Student: Here are the two sequences.

The target, a DUF4369 domain-containing protein from Rhodocytophaga, possibly just one domain of it: MKKIIFFSIIFFTIYGPLQAQESKTIRVKSGNDPVRVIPMSDKYRFARFTDGKIYYVNSVSAGKLNYSILLGEIHFIGPKQDTLSLANEQLIKKVSIGESNFYYAKEKGYVEEIADFNNIKLGISQIIHMVNSEKEGAYDQSTGVASIRSYKSLATGNSSLQRLQLKGDILLAKRVNYFLIDQNSRIHIASKANFLKVYAKHKKMIATYIKQEMIDFKSEKDLRKLLSFCNQLS

The starting binder, a nanobody numbered sequentially along its chain: EVQLVESGGGLVQPGGSLRLSCAASGGIGGLSIMGWFRQAPGKEREFVAAILVVLDIRAYADSVKGRFTISADNSKNTAYLQMNSLKPEDTAVYYCAKIGLLSQNDWGQGTLVTVSS

Co-folded model of the target and the binder:
């Protein structure tokens, strides 16, 4: 007799308000550099820089790596014990950092694999965005929303950096997005439409399951539940 | 907590038919999703069929589509697998499952189907 480990989950007891989004807002006082003043625990994915590998099409580089949540980029420790960022990210196939794998998607940035459902992997993107700028009299006509990455690029023009240092406080919040990583390592937003594209054989059953289970596509728990179900049909 | 008991397995000639039954002690109504899986010797367990019981939405593996039919009778708390045009490749232990969260299914003990060639 084969023994299969099972867990009984009472359906009624797992429904709760734990899905409430609590955005941690980080305030950077006027004149301070966010890169310097934000603690490592708030700006990096891992507690320390960790052994990792960068897989290019035809080569592999090794180093001490971390993912900057603040900047949305992979950093490495250079020969002078300095922190450097990876260039030419579109040439990267994969980055491993300890046990974690990251994939670079054009226009989406780095996506970390957090679960494997055989044919499809669940990915996450964590990046800090500027939610509100307490600046007045900015000389640039901005659209009102900018990432720290975009702001850093503007800071190569010296007047943008000086204005950050002279204007009001910067409010930062972490944004989390979920993705599907297919068998060809293509990255898709984890949406109902993309689930039905990826699992096309059983569209009607999967669409009905999504409705029946009231899947929240912004909930990692619900996305894992949906992926587990879809995987059982494969 | 659900107890699942499969029945209806046996020895059959190629081209023959069998009907498997899965009696569920906890019921199969409401939002229940029932499935059949199989495991041949030396192979991993594979998906055969599933049914969303109340809405009667059915799914099949490509290898059994057109030959197998999953159904359910909610009044008897029983799921069925009608297997027609059986082939030697269908030889396996067949498991009934109530599909749960995060692949934490409730499983039956299995029933052996042998299609002799």
């Amino acid at each position: 007799m084969k023994k299969i480990i099972f867990f009984s989950i009472i359906f009624f007891t797992i429904y709760g308000p734990l899905q409430a989004q609590e955005s941690k807002t980080i305030r950077v006082k006027s004149g301070n550099d966010p890169v310097r003043v934000i603690p490592m625990s708030d700006k990096y994915r891992f507690a320390r820089f960790t052994d990792g590998k960068i897989y290019y099409v035809n080569s592999v580089s090794a180093g001490k790596l971390n993912y900057s949540i603040l900047l949305g980029e992979i950093h490495f420790i250079g020969p002078k014990q300095d922190t450097l960022s990876l260039a030419n990210e579109q040439l990267i196939k994969k980055v491993s950092i300890g046990e974690s794998n990251f994939y670079y998607a054009k226009e989406k940035g780095y996506v970390e694999e957090i679960a494997d459902f055989n044919n499809i992997k669940l990915g996450i993107s964590q990046i800090i965005h500027m939610v509100n700028s307490e600046k007045e009299g900015a000389y640039d006509q901005s659209t009102g929303v900018a990432s720290i990455r975009s702001y850093k690029s503007l800071a190569t023009g010296n007047s943008s950096l000086q204005r950050l240092q002279l204007k009001g406080d910067i409010l930062l919040a972490k944004r989390v997005n979920y993705f599907l990583i297919d068998q060809n390592s293509r990255i898709h937003i984890a949406s109902k439409a993309n689930f039905l594209k990826v699992y096309a054989k059983h569209k009607k059953m999967i669409a009905t399951y999504i409705k029946q289970e009231m899947i929240d596509f912004k909930s990692e728990k619900d996305l894992r539940k949906l992926l587990s179900f879809c995987n059982q049909l494969s | 907590e659900v107890q699942l008991v499969e029945s209806g397995g046996g020895l059959v000639q190629p081209g023959g038919s069998l009907r498997l039954s899965c009696a569920a002690s906890g019921g199969i109504g409401g939002l229940s999703i029932m499935g059949w899986f199989r495991q041949a010797p030396g192979k991993e367990r594979e998906f055969v069929a599933a049914i969303l019981v109340v809405l009667d939405i059915r799914a099949y593996a490509d290898s059994v589509k057109g030959r197998f039919t999953i159904s359910a009778d909610n009044s008897k708390n029983t799921a069925y697998l009608q297997m027609n045009s059986l082939k030697p490749e269908d030889t396996a232990v067949y498991y009934c499952a109530k599909i749960g969260l995060l692949s934490q299914n409730d499983w039956g003990q299995g029933t052996l189907v042998t299609v002799s060639s």

Where do they meet?

Tutor: The structures and outcomes here are all computed, not measured, with changes in binding read from how a prediction rates each interface. The site is mostly helical and lies near the target's C-terminus. The binder's CDR2 covers target M205 and its neighbours, while CDR3 runs past K225, S228, F229 and Q232. From the binder's framework, D62 forms a salt bridge with target K201.

Student: What does A59→L do?

Tutor: It brings a large predicted loss. In CDR2, A59 rests against target H202 and M205, whereas the leucine candidate cannot be placed with confidence. The space probably suits a methyl group and little more. We keep the starting sequence.

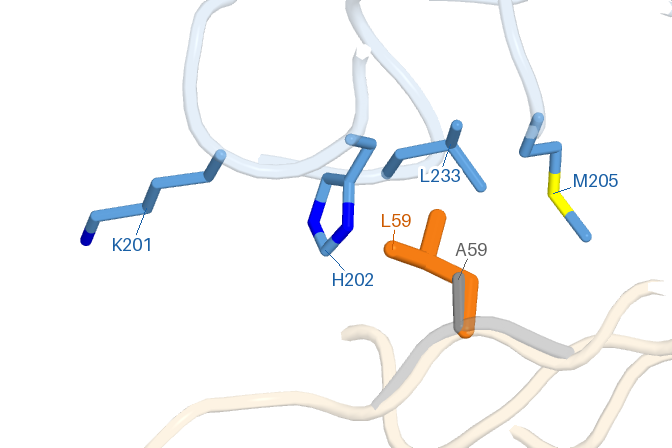
A59→L laid onto the earlier pose near target H202 and M205, with the old side chain gray, the new one orange and target residues blue. Each close-up shows one of several predicted models, with close polar atoms joined by dashes; some don't hold up in repeat predictions, and the text doesn't count them.

Student: And L101→P?

Tutor: The modelled interface improves, and this becomes the working design. Both residues lie against target K225, but the pose shifts and binder A50 loses contact with M205. Proline restricts the backbone and may steady CDR3 in a useful shape, though the contacts alone don't explain the gain.

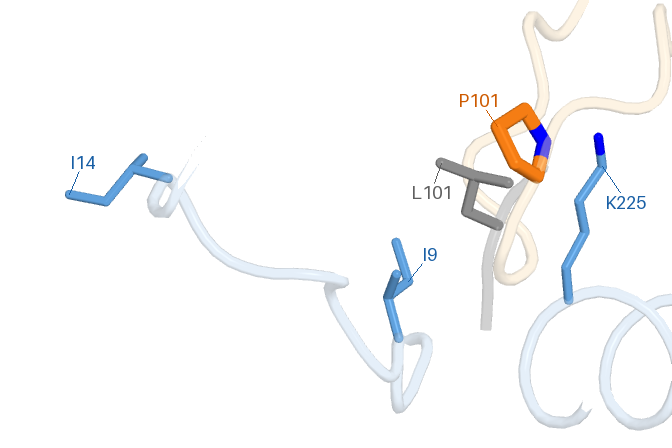
L101→P, with target I9, I14 and K225.

Student: How does L102→N compare?

Tutor: It is about level by the score, so it isn't adopted. This CDR3 leucine leans on target R224, while the more polar asparagine only grazes R224, K225 and S228. Elsewhere, binder A50 regains M205 and binder L55 slips off T208. Either these changes offset each other or the leucine's contact adds little.

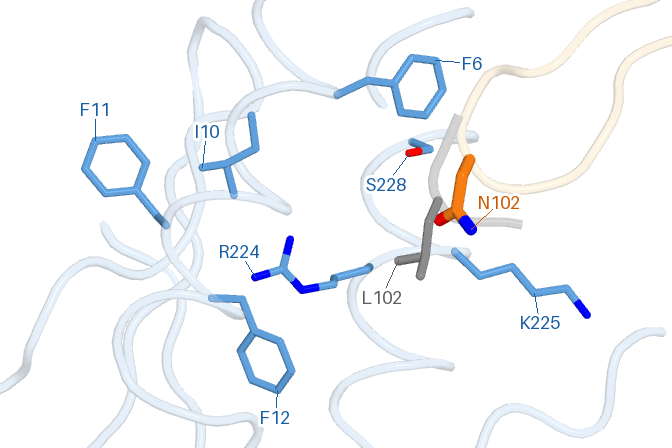
L102→N, with target residues including R224, K225 and S228.

Student: What about S103→G?

Tutor: That candidate is far inferior by the score. S103 in CDR3 hydrogen-bonds to target S228 through both side chain and backbone, and with glycine no reliable pose emerges. Removing the hydroxyl and loosening the loop could each contribute, so serine stays.

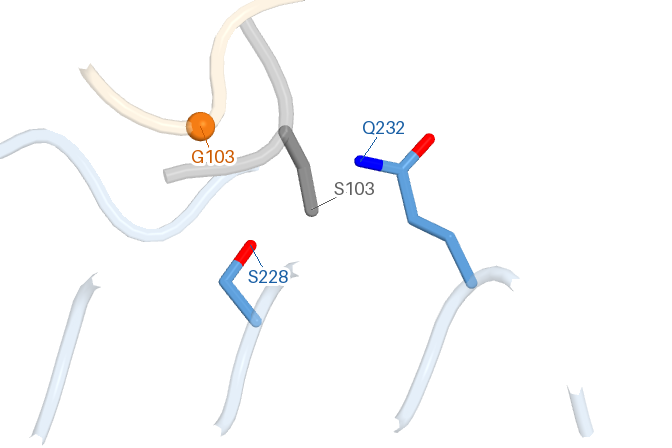
S103→G laid onto the earlier pose, with target S228 and Q232.

Student: What happens with I99→Y?

Tutor: The modelled interface deteriorates sharply, and we retain isoleucine. I99 in CDR3 makes a hydrophobic contact with target F229, but the tyrosine candidate has no dependable placement. Although aromatic rings often pair well, this longer side chain with its polar tip may not fit.

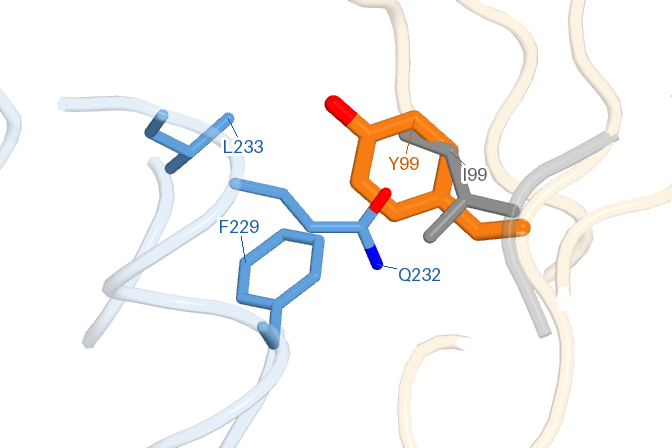
I99→Y laid onto the earlier pose, with target F229, Q232 and L233.

Student: And Q104→I?

Tutor: The predicted loss is large, so glutamine remains. Q104 has no consistent contact with the target, yet the mutation leaves the pose uncertain. The contacts don't account for that. Perhaps a beta-branched side chain disturbs the shape of CDR3.

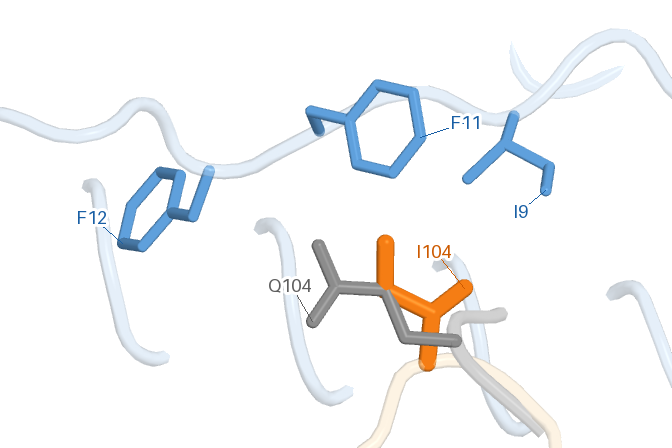
Q104→I laid onto the earlier pose, with target I9, F11 and F12.

Student: How does L52→D fare?

Tutor: By the score it is much inferior, and it is dropped. L52 in CDR2 nestles against target M205 and T208, and with aspartate the binder finds no convincing position. Burying a charge against methionine means shedding water with little in return, which is a likely cause.

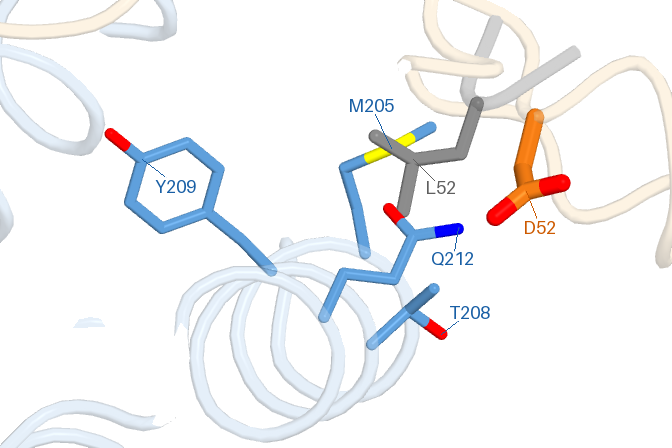
L52→D, with target M205, T208, Y209 and Q212.

Student: What does I57→L give?

Tutor: A large predicted loss, so we keep I57. This CDR2 residue touches target K204, M205 and T208. Leucine holds the first two but misses T208, and binder L55 loses T208 as well. Since the two side chains are isomers, the position of the branch appears to matter more than overall size.

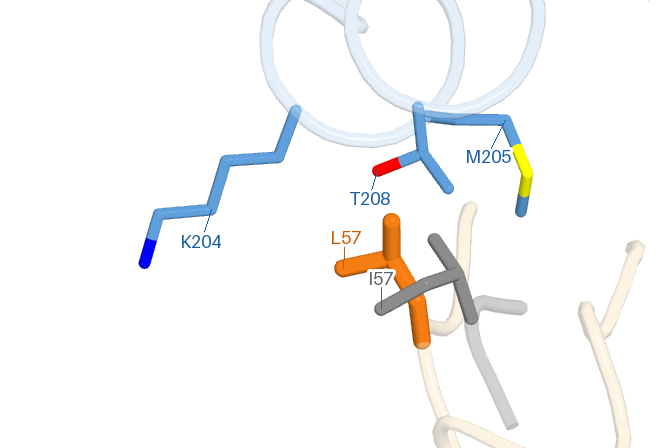
I57→L, with target K204, M205 and T208.

Student: What about L102→R?

Tutor: The modelled interface deteriorates badly, and the mutation is set aside. Leucine's contact with target R224 gives way to an uncertain pose. Target K221, R224 and K225 make this area positively charged, so repulsion is plausible. That would also explain why neutral asparagine is tolerated.

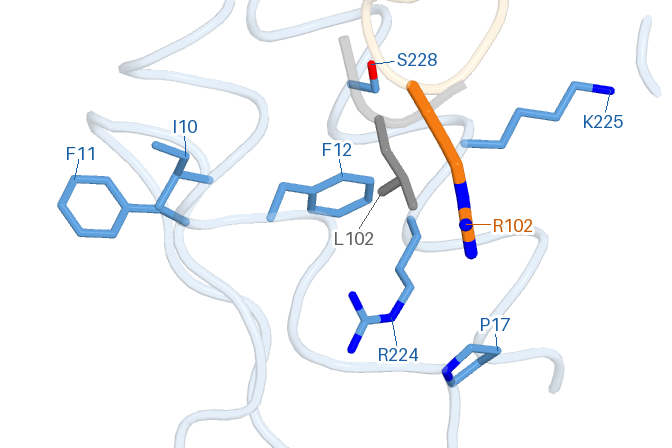
L102→R, with target residues including R224, K225 and S228.

Student: And N105→D?

Tutor: This candidate is far inferior by the score and isn't kept. N105 in CDR3 hydrogen-bonds to target Q232, while the aspartate version yields no trustworthy pose. Aspartate has nearly the same shape but carries a charge and cannot donate a side-chain hydrogen bond. Either difference could be responsible.

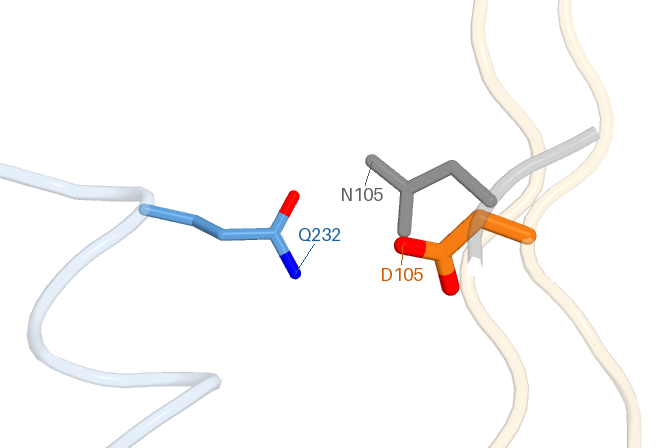
N105→D laid onto the earlier pose, with target Q232.

Student: What comes of L102→Y?

Tutor: A predicted gain, and it joins P101 in the working design. Where leucine rests on target R224 alone, tyrosine lies against K221, R224 and K225 and hydrogen-bonds to the backbone of K221. A broad, neutral ring can cover the long carbon stretches of these side chains. It seems to offer reach that asparagine lacks, without arginine's charge.

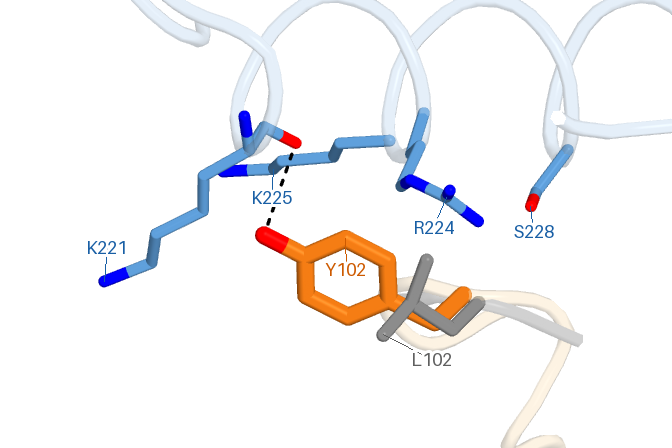
L102→Y with the old binder laid onto the new pose, showing target K221, R224, K225 and S228.

Student: How about L55→S?

Tutor: It is superior by the score, so the working design takes it too. Leucine and serine alike only brush target T208 and Q212 from CDR2, and the contact changes lie elsewhere. Binder A50 regains M205 and binder L52 reaches Y209, while L31 in CDR1 loses its packing and backbone hydrogen bond with Q212. A smaller, polar residue at this edge may let CDR2 settle more closely.

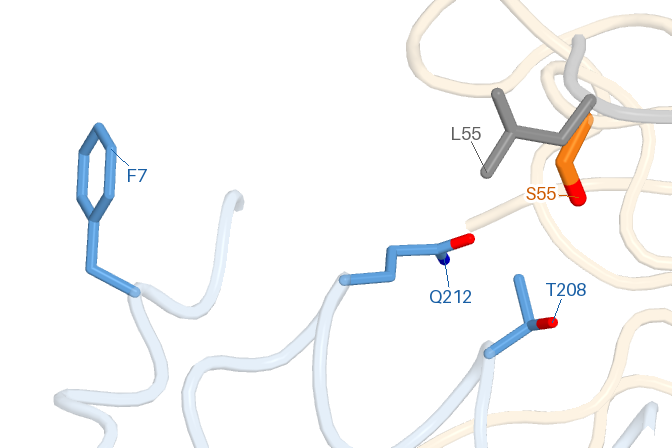
L55→S, with target F7, T208 and Q212.

Student: What is the effect of G100→Q?

Tutor: The modelled interface deteriorates greatly, so glycine stays. Either residue makes only glancing contact with target Q232, but with glutamine, binder Y102 loses its hydrogen bond to K221 and its hold on R224. Glycine may permit a bend in CDR3 that positions the tyrosine.

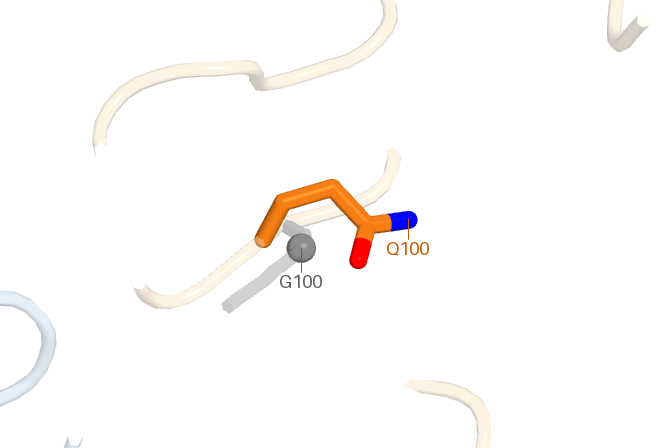
G100→Q, with no target residue close enough to be drawn.

Student: And A50→V?

Tutor: The score is essentially unchanged, and we stay with alanine. In CDR2, valine keeps alanine's contact with target M205 and adds L233. There seems to be room for it, but the extra contact brings no clear predicted benefit.

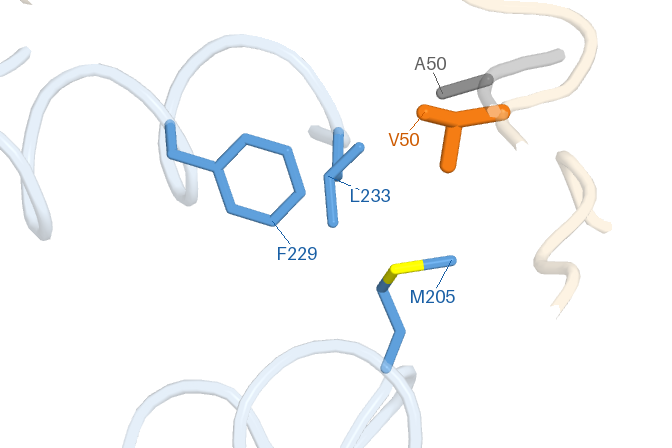
A50→V, with target M205, F229 and L233.

Student: Which design comes out best overall?

Tutor: The one carrying L55→S + L101→P + L102→Y. It is far superior to the start by the score, and its interface is confidently predicted.

Its sequence is: EVQLVESGGGLVQPGGSLRLSCAASGGIGGLSIMGWFRQAPGKEREFVAAILVVSDIRAYADSVKGRFTISADNSKNTAYLQMNSLKPEDTAVYYCAKIGPYSQNDWGQGTLVTVSS

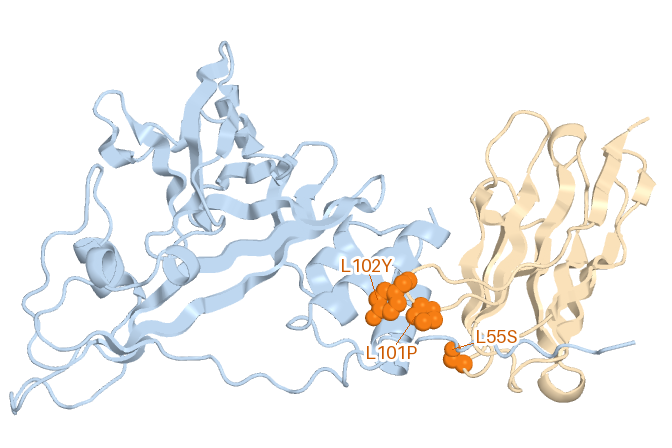
The final complex, with the target pale blue, the binder pale orange and the side chains that differ from the start as orange spheres.

Student: So what does this target want from a binder?

Tutor: Around target M205, the predictions favor closely fitted hydrophobic side chains: leucine at binder position 52, isoleucine at 57, alanine at 59, and alanine or valine at 50. At the edge, serine is preferred to leucine at 55.

In CDR3, they favor I99 against target F229, P101 against K225, Y102 across the basic patch, and a neutral amide at 105 for Q232. They also support keeping G100, S103 and Q104, possibly for loop shape, since none has a firm contact in the final model. Binder I33, F47 and D62 meet target Y209, L233 and K201 respectively, but their preferences are untested.

The changes to avoid, by these predictions, are extra bulk at 59, 99 or 100, different branching at 57, glycine at 103, isoleucine at 104, negative charge at 52 or 105, and positive charge at 102.